# Substitutions in an 88-residue helical minibinder against a CFEM domain-containing protein

The target is the extracellular membrane protein CFEM domain-containing protein from leotiomyceta.

Target sequence: MKAFFVALLALPTTLAAPLASEFPMQSLECTCMNAAGETRASGICQYLGGLLNSPGEWCFRAVSWAPAMDTVFNNEKCAEMWGSEWKKGFCKPVTLCQGLGGPDYYTPC

Starting binder sequence: GKEELFEKAEELLDKMQELIEQNSGSPSPRVRLQVKGLMPQRKLYERIIKNLKERPGEVSEEEVEKFLEHMEQEYDIMREEIKELLGQ

Computed backbone of the complex, before any changes:
Amino acid sequence: MKAFFVALLALPTTLAAPLASEFPMQSLECTCMNAAGETRASGICQYLGGLLNSPGEWCFRAVSWAPAMDTVFNNEKCAEMWGSEWKKGFCKPVTLCQGLGGPDYYTPC
Amino acid sequence: GKEELFEKAEELLDKMQELIEQNSGSPSPRVRLQVKGLMPQRKLYERIIKNLKERPGEVSEEEVEKFLEHMEQEYDIMREEIKELLGQ
Repeated sequence: MKAFFVALLALPTTLAAPLASEFPMQSLECTCMNAAGETRASGICQYLGGLLNSPGEWCFRAVSWAPAMDTVFNNEKCAEMWGSEWKKGFCKPVTLCQGLGGPDYYTPC
Repeated sequence: GKEELFEKAEELLDKMQELIEQNSGSPSPRVRLQVKGLMPQRKLYERIIKNLKERPGEVSEEEVEKFLEHMEQEYDIMREEIKELLGQ
């Protein structure tokens, strides 16, 4: 019991193999929306480690170290970024696959 | 071929750098937001291009072409937003 407990605590995290990402991965893509249903996410999306999915401007999480986009694209943040006419933060499901840069990079699929 | 596509991608990285440099001192907070996005976006694309070049057999020419199209589309969105904000 004691030796088992100590051995678990001694494993260095830097030598652990990365957990294999499970693709396809369910995620959210997000935007700021106006009353006409137009979408705007540029600038802030890329700053956070996102990229835009087409058509429109739908920000998806493009790298493993970026935050989940629904934690950012809320009504308050949208109004701050684009003014009150763009105040609706909106998210919808997106399926992500491994992107071309490796397992830490994502792309819609 | 893929080498030609990588050359085009690197030219686009240079265009992104030029856009960053042209607008980094802008008095417009909205233009500065686009610059703040362009900087990590350029680094992300640069990293992806480097990884693809190191592993040429793992990607098809079609996959590289689609990647380049996405780079171009995203650059155009950010450039056009800057132009609109500056009244150009």

All structures and binding outcomes described here were computed from modelled complexes of target and binder, and none was measured.

## G to N at position 37, E to L at position 74, E to S at position 81

The first candidate carried G37N on binder helix 2, with E74L and E81S on helix 3. It underperformed the starting design, which served as the reference, by a large margin in silico, and the reference was kept. In the reference, binder E74 hydrogen-bonded to target Q46 and to the backbone of target L52, and lay against L51 and L52. Binder E81 formed a salt bridge with target R40 and covered W82, while G37 only grazed G43, Q46 and Y47. The candidate's placement on the target was not reliable enough for new contacts to be read. One plausible factor is that leucine's side chain cannot hydrogen-bond as glutamate's does, but the three substitutions were not separated.

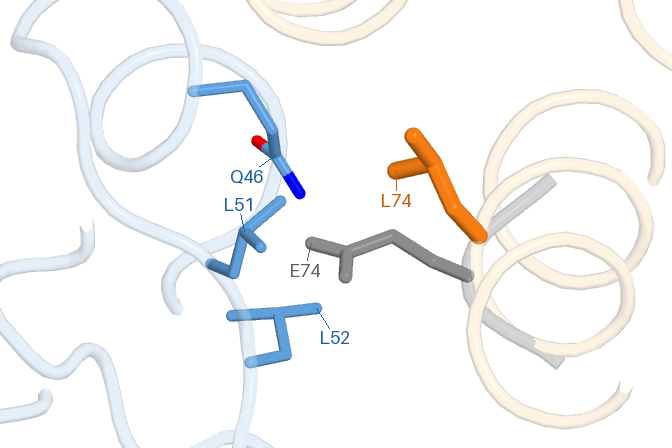
E to L at position 74, laid onto the earlier design's pose, with the old side chain in gray, the new one in orange and target residues Q46, L51 and L52 in blue. Each close-up shows one of several predicted models, with close polar atoms joined by dashes; the text goes by what most predictions agree on, which may be fewer bonds.

## G to D at position 37, L to D at position 44, E to M at position 81

The next candidate combined G37D and L44D on helix 2 with E81M on helix 3. Binding was predicted to weaken greatly, so the reference stayed as it was. Binder L44 had nestled against target L51, V63 and Y105, a largely nonpolar patch. E81 again stood to lose its salt bridge with target R40, and G37 had little contact to begin with. No trustworthy pose emerged from which to describe the replacements. Aspartate places a negative charge where leucine had met nonpolar side chains, which probably contributed, although the share owed to each change is unknown.

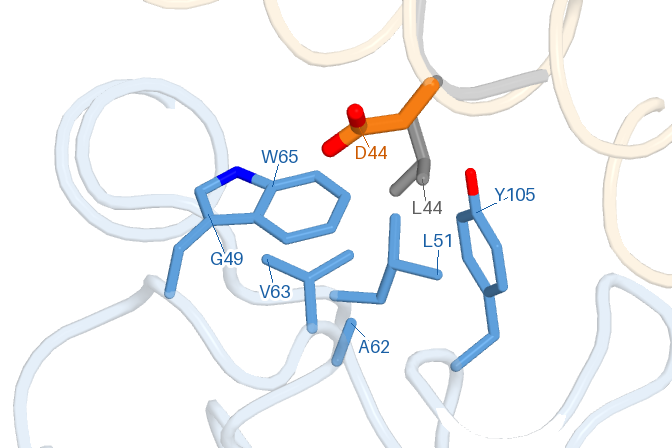
L to D at position 44, laid onto the earlier design's pose, with target residues G49, L51, A62, V63, W65 and Y105.

## R to A at position 30, I to P at position 77, M to I at position 78

This candidate changed R30A on helix 2, and I77P and M78I on helix 3. It fell far short of the reference in silico and was not carried forward. Binder R30 had hydrogen-bonded to the backbone of target M81 and covered W82; A30 kept no lasting contact with the target. I77 had rested against target L52 and E57, and P77 lost both. I78 only skimmed S42 and Q46, where M78 had sat firmly against Q46. Binder L33 picked up contact with W82, evidently without compensating. Alanine is too short and nonpolar to replace arginine's contacts, and this may explain part of the predicted loss.

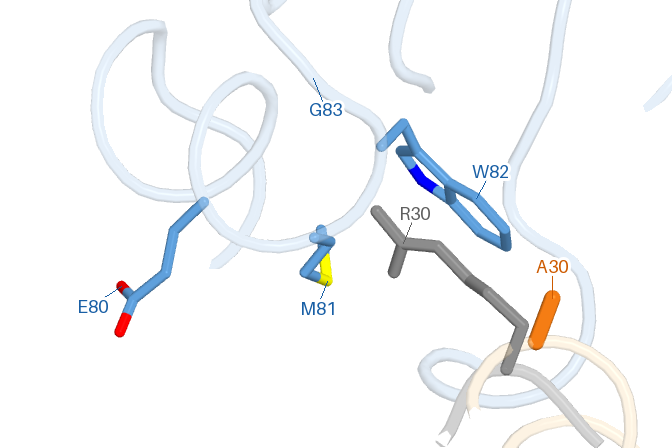
R to A at position 30, with target residues E80, M81, W82 and G83.

## R to F at position 30, Q to V at position 34, M to F at position 78

Here R30F and Q34V on helix 2 were joined by M78F on helix 3. In silico, the candidate underperformed the reference heavily, and the reference was retained. Before the change, binder R30 held the backbone of target M81 and lay over W82. Binder Q34 hydrogen-bonded to both the side chain and the backbone of target S42, and M78 rested against Q46. The new side chains could not be placed dependably. Phenylalanine and valine cannot hydrogen-bond through their side chains, so a loss of polar contacts at positions 30 and 34 is a reasonable inference, though not an isolated one.

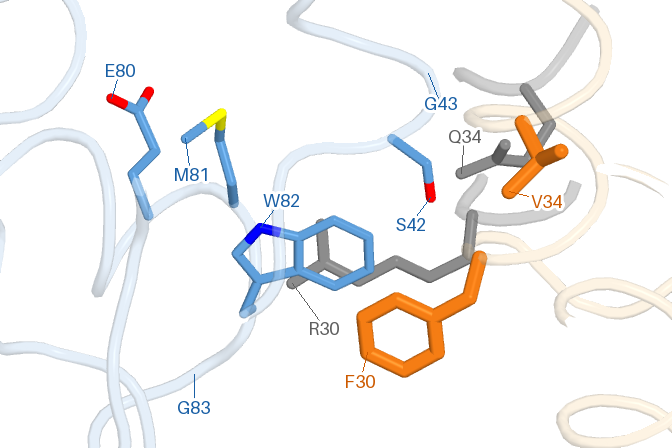
R to F at position 30 and Q to V at position 34, with target residues S42, G43, E80, M81, W82 and G83.

## L to S at position 44, E to S at position 63, E to D at position 74

With L44S on helix 2 and E63S and E74D on helix 3, this candidate was predicted to bind far more weakly than the reference, which was kept. Binder S44 made only slight contact with target Y105, whereas L44 had covered L51, V63 and Y105. S63 likewise had little left of the contact E63 made with L100. D74 kept its hydrogen bond to target Q46 and its contacts with L51 and L52, but not the hydrogen bond to the L52 backbone. Binder V59 gained contact with L100 and M71 with L51, while Y45 lost L51. Small, polar serine probably covers the nonpolar patch around position 44 poorly.

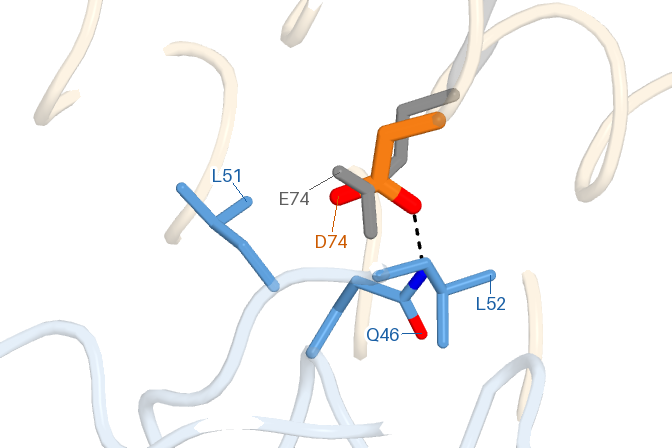
E to D at position 74, with target residues Q46, L51 and L52.

## R to M at position 30, L to M at position 33, M to W at position 78

R30M and L33M on helix 2 were tested together with M78W on helix 3. The candidate greatly underperformed in silico, leaving the reference in place. Binder L33 had rested against target G43 and I44, beside R30 with its contacts to M81 and W82; M78 had touched Q46. As the modelled pose was unreliable, none of the new contacts can be described. Methionine carries no charge and cannot supply arginine's hydrogen bond, which may have mattered, but the effects of positions 33 and 78 cannot be excluded.

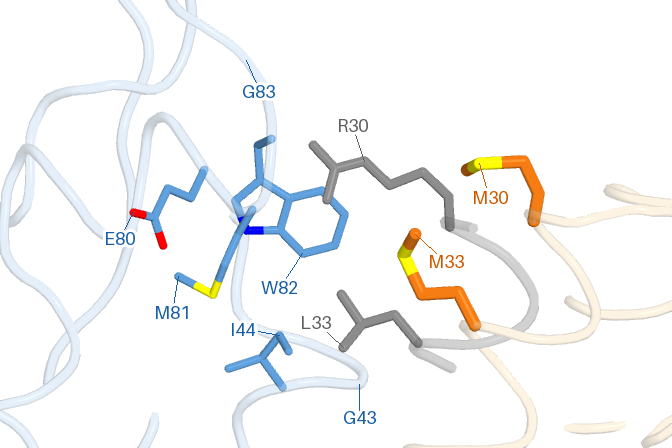
R to M at position 30 and L to M at position 33, with target residues G43, I44, E80, M81, W82 and G83.

## L to S at position 44, E to H at position 74, E to K at position 84

This set paired L44S on helix 2 with E74H and E84K on helix 3. A large predicted loss of binding followed, and the reference was not replaced. Binder S44 had no steady contact with the target. H74 kept contact with target L51 and the hydrogen bond to the L52 backbone, but gave up Q46. E84 had only brushed target R40, and K84 made no lasting contact. Binder R30 gained a hydrogen bond to the W82 backbone and Q41 gained contact with L51, yet Y45 lost L51, I48 lost L100, and binder E81 came close to the like-charged target E57. The loss of leucine's nonpolar surface at position 44 is one likely contributor.

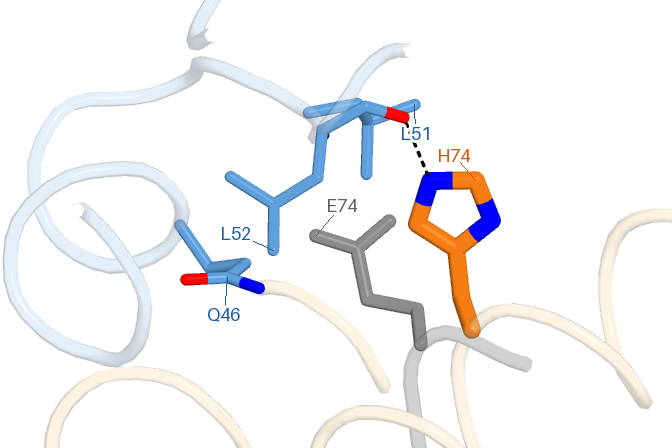
E to H at position 74, with target residues Q46, L51 and L52.

## L to K at position 33, Q to N at position 34, P to T at position 40

All three substitutions, L33K, Q34N and P40T, fell on helix 2. Together they were predicted to weaken binding plainly, and the reference remained. Binder K33 left target G43 and I44 for M81, and its positive charge came near that of target K77. N34 lost the hydrogen bonds to S42 and made only light contact with S42, G43 and W82. T40 touched Q46 in place of Y47. The like charges at K33 and K77 offer a simple partial explanation, alongside the weaker contacts at position 34.

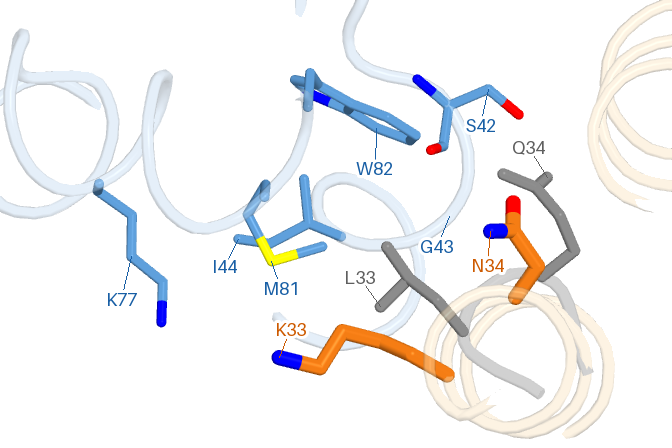
L to K at position 33 and Q to N at position 34, with target residues S42, G43, I44, K77, M81 and W82.

## Q to Y at position 34, P to L at position 40, E to Y at position 81

Q34Y and P40L on helix 2 were combined with E81Y on helix 3. The candidate was level with the reference in silico and was not carried forward. Binder Y34 kept a hydrogen bond to target S42 and spread over S42, G43, M81 and W82, while L40 stayed against Y47. Y81 lost the salt bridge with R40 but touched R40, S42, E57 and W82, and hydrogen-bonded to E57. Binder L33 exchanged G43 and I44 for Y47, to which its backbone also hydrogen-bonded; Q41 gained a hydrogen bond to Q46, and R30 lost W82. Tyrosine can both hydrogen-bond and offer an aromatic surface, which may have balanced what was lost.

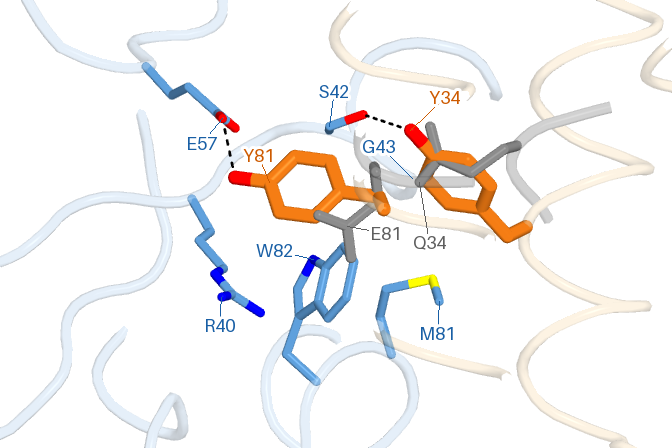
Q to Y at position 34 and E to Y at position 81, with target residues R40, S42, G43, E57, M81 and W82.

## L to I at position 33, I to A at position 48, N to R at position 51

Another helix 2 set, L33I, I48A and N51R, produced essentially no predicted change, and the reference stood. Binder I33 kept target G43 but exchanged I44 for M81. A48 barely reached G101, whereas I48 had covered L100, G101 and Y105. At position 51, asparagine's hydrogen bond to the G101 backbone gave way to arginine contacts with G101 and G102. The longer arginine may have made up for some of the surface lost with alanine, though the combined result cannot confirm it.

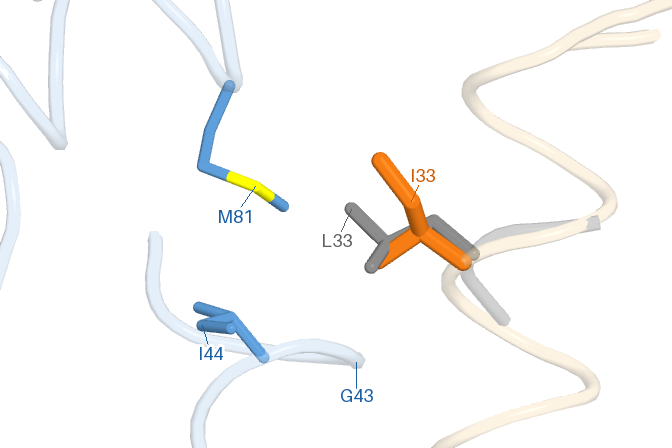
L to I at position 33, with target residues G43, I44 and M81.

## Q to S at position 34, G to T at position 37, L to W at position 52

Q34S, G37T and L52W, again all on helix 2, made up the next candidate. It trailed the reference by a wide margin in silico and was set aside. Binder Q34 had held target S42 by side chain and backbone, L52 had rested against L100, and G37 had lightly touched G43, Q46 and Y47. The model gave no dependable position for the replacements. Tryptophan is much larger than leucine and may not have fitted at position 52, but the contacts cannot settle which substitution was responsible.

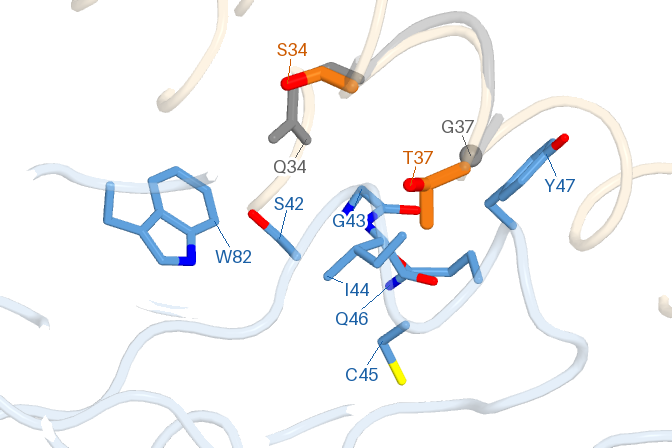
Q to S at position 34 and G to T at position 37, laid onto the earlier design's pose, with target residues S42, G43, I44, C45, Q46, Y47 and W82.

## L to M at position 33, L to W at position 44, E to Y at position 84

L33M and L44W on helix 2 came with E84Y on helix 3. Predicted binding was effectively unchanged, so the reference was kept. Binder M33 retained target G43 and I44 and added Y47. W44 still met V63 and gained G49, but lost L51 and Y105, and Y45 also lost L51. Y84 brushed R40 much as E84 had. Tryptophan keeps a large, mostly nonpolar surface at position 44, which may be why this change was tolerated within the set.

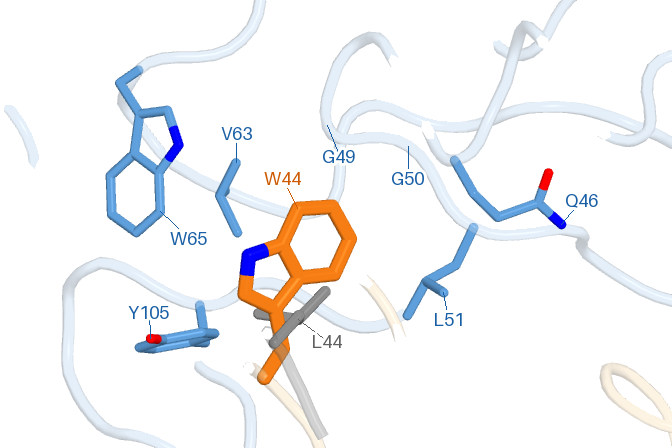
L to W at position 44, with target residues Q46, G49, G50, L51, V63, W65 and Y105.

## K to M at position 36, Q to M at position 41, R to K at position 47

The next three substitutions, K36M, Q41M and R47K, were all on helix 2. This candidate outperformed the reference in silico and became the new reference. Binder M36 stayed against target Y47, as K36 had. M41 kept Q46 and added L51. K47 lost the hydrogen bond to Y105 and only grazed it, and L44 lost its contact with L51. Methionine's nonpolar side chain probably suits Y47 and L51 better than lysine or glutamine, but the predicted gain belongs to the set, not to any single position.

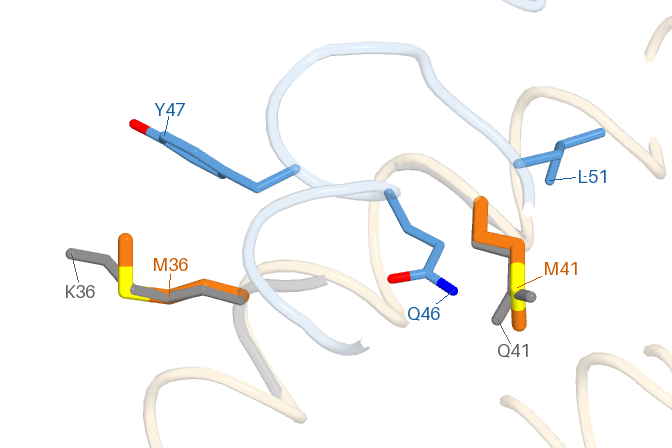
K to M at position 36 and Q to M at position 41, with target residues Q46, Y47 and L51.

## P to A at position 40, Q to K at position 73, E to D at position 74

Built on the new reference, this candidate carried P40A on helix 2 with Q73K and E74D on helix 3. It performed on a par with that reference in silico and did not replace it. Binder A40 kept contact with target Y47. K73 gained a hydrogen bond to S54, which Q73 had only brushed. D74 lost both hydrogen bonds and was left with light contact to L51 and L52, and L33 lost G43. The new bond from K73 may have offset the shorter reach of aspartate.

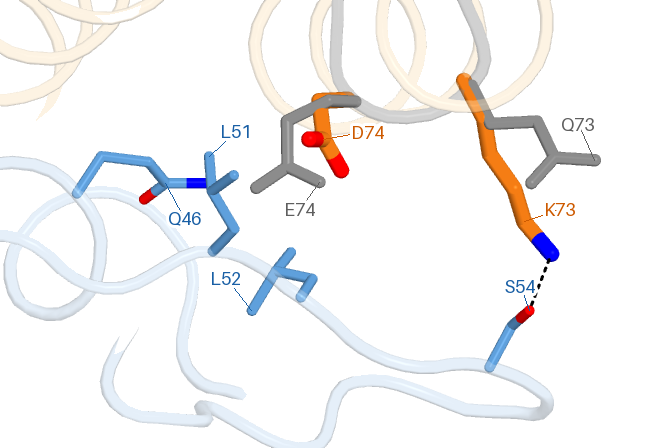
Q to K at position 73 and E to D at position 74, with target residues Q46, L51, L52 and S54.

## M to V at position 36, E to M at position 74, M to H at position 78

M36V on helix 2 was joined by E74M and M78H on helix 3. The outcome was a large predicted weakening, and the reference was unchanged. Binder V36 still lay against target Y47. M74 kept only L52, losing L51 and the hydrogen bonds to Q46 and the L52 backbone. H78 hydrogen-bonded to Q46 and reached S42. Binder L44 regained L51, but I77 lost E57. The missing polar contacts at position 74 are the clearest difference and a likely contributor, since methionine's side chain could not replace them.

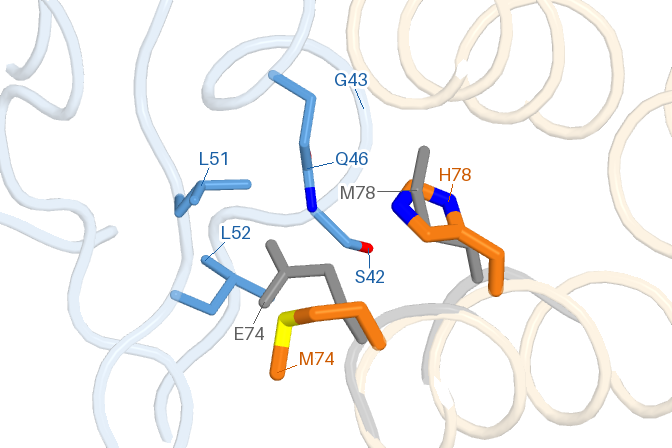
E to M at position 74 and M to H at position 78, with target residues S42, G43, Q46, L51 and L52.

## Y to K at position 45, E to L at position 63, Q to E at position 73

Y45K on helix 2, and E63L and Q73E on helix 3, left predicted binding about where it was. The reference was retained. Binder K45 only skimmed target L51, which Y45 had covered; L63 stayed against L100, and E73 brushed S54 as Q73 had. Elsewhere, binder L44 regained L51, and N51 hydrogen-bonded to the L100 backbone and touched G101. P40 lost Y47, while I48 lost G101 and Y105. These gains and losses may simply have balanced.

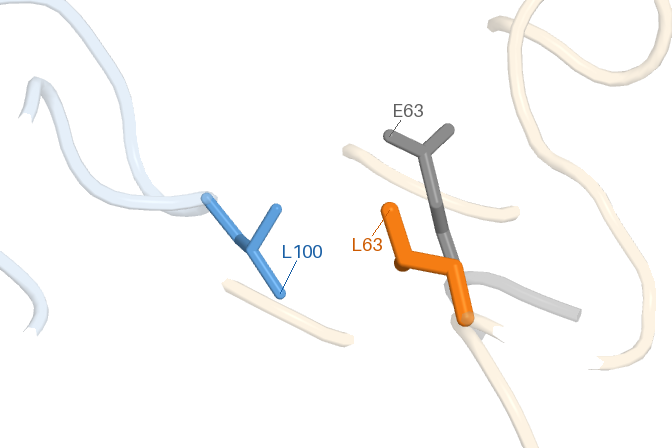
E to L at position 63, with target residue L100.

## L to I at position 33, V to T at position 59, M to R at position 78

This candidate combined L33I on helix 2, V59T in the loop before helix 3, and M78R on helix 3. Its predicted binding was far weaker, and the reference held its place. Binder I33 kept target G43 but lost I44, T59 made only slight contact with L100, and R78 exchanged Q46 for a hydrogen bond to S42. Binder R30 lost the M81 backbone and came close to the like-charged target R40. E74 and I77 both lost L52, although L44 regained L51. The added positive charge at position 78 may have disturbed this region, but no variant isolated it.

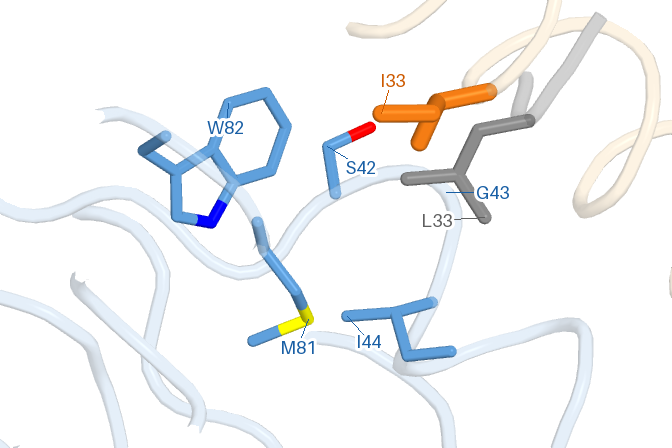
L to I at position 33, with target residues S42, G43, I44, M81 and W82.

## P to A at position 40, Y to F at position 45, N to R at position 51

P40A, Y45F and N51R, all on helix 2, were introduced together. Compared with the reference, the candidate was predicted to strengthen binding, and it became the new reference. Binder A40 stayed against target Y47 and F45 against L51. R51 kept the hydrogen bond to the G101 backbone and added contact with G101 itself. L44 and H70 both gained L51, and H70 also hydrogen-bonded to the L52 backbone. Arginine's longer side chain plausibly helped at position 51, but the improvement cannot be assigned to it alone.

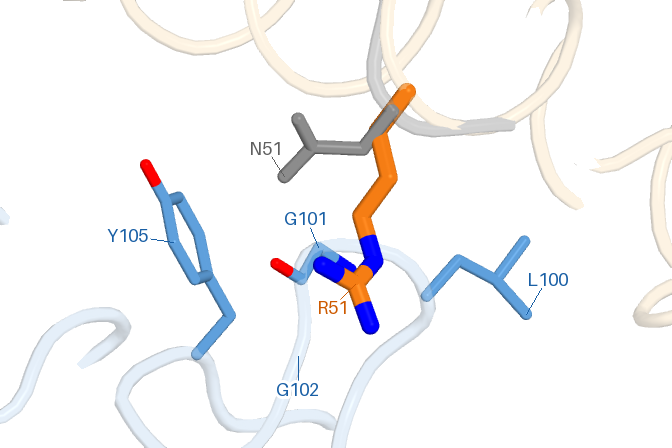
N to R at position 51, with target residues L100, G101, G102 and Y105.

## M to W at position 36, F to I at position 67, E to D at position 81

M36W on helix 2 was tested with F67I and E81D on helix 3. In silico the candidate neither gained nor lost appreciably, and the reference was kept. Binder W36 stayed against target Y47 and I67 against L100. D81 lost the salt bridge with R40 but hydrogen-bonded to S42, still covered W82, and remained near the like-charged E57. L33 gained M81, R51 gained G102 and L85 gained W82, while M41 lost L51, L44 lost V63 and I48 lost L100. Aspartate keeps the negative charge on a shorter side chain, which may account for the changed polar contacts.

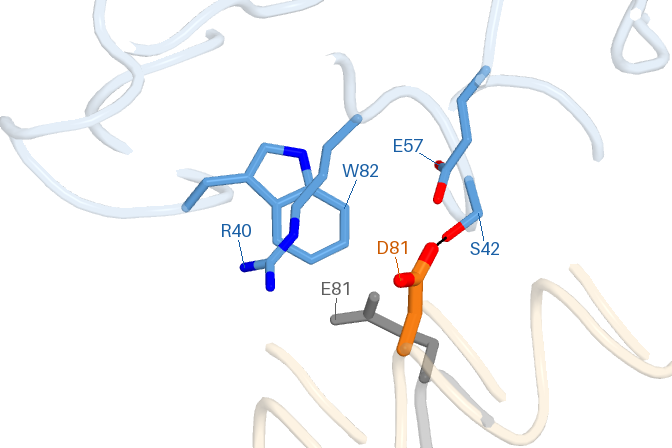
E to D at position 81, with target residues R40, S42, E57 and W82.

## The best design overall

The strongest prediction belonged to the candidate with P40A, Y45F and N51R built on K36M, Q41M and R47K. It outperformed the starting design by a large margin in silico, with a well-defined modelled interface.

Best binder sequence: GKEELFEKAEELLDKMQELIEQNSGSPSPRVRLQVMGLMAMRKLFEKIIKRLKERPGEVSEEEVEKFLEHMEQEYDIMREEIKELLGQ

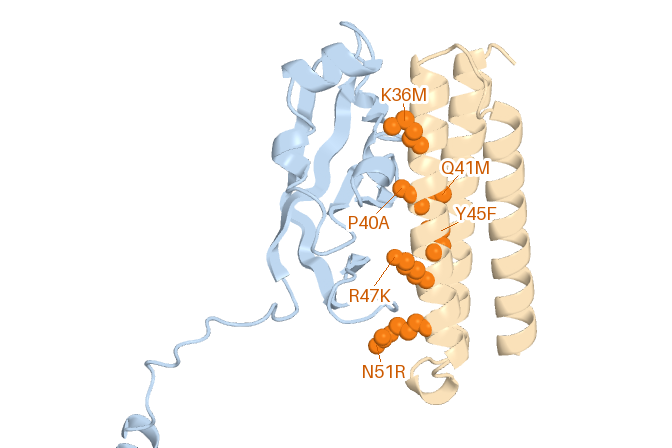
The whole complex, with the target in pale blue, the binder in pale orange and the side chains that differ from the starting design as orange spheres.

## What this target wants from a binder

The predictions favor two binder helices with nonpolar side chains at the center and selected polar contacts around them. On helix 2, position 44 should carry a large nonpolar side chain for target L51, V63 and Y105: leucine served throughout and tryptophan was tolerated, while serine and aspartate appeared only in candidates that fell far behind. Methionine at 36 and 41, and phenylalanine at 45, belonged to the improved sets facing Y47, Q46 and L51. Alanine at 40 was compatible with Y47. Arginine at 51 suits the glycine-rich stretch around G101, with one neutral and one favorable set behind it.

Polar contacts also deserve care. Keeping arginine at 30 is the cautious choice for reaching M81 and W82, as alanine, phenylalanine and methionine all occurred in heavily weakened sets. Glutamine or tyrosine at 34 can engage S42. Glutamate at 74 joins Q46 to the L52 backbone; aspartate was tolerated once, whereas leucine, histidine and methionine came only with large predicted losses. Position 81 is more flexible, since tyrosine and aspartate were both neutral within their sets.

The predictions advise against lysine at 33, near target K77, and against proline at 77 within helix 3. Every replacement tried at G37 and M78 accompanied a large predicted loss, so leaving both alone is prudent. These warnings remain provisional, because every substitution was tested alongside others.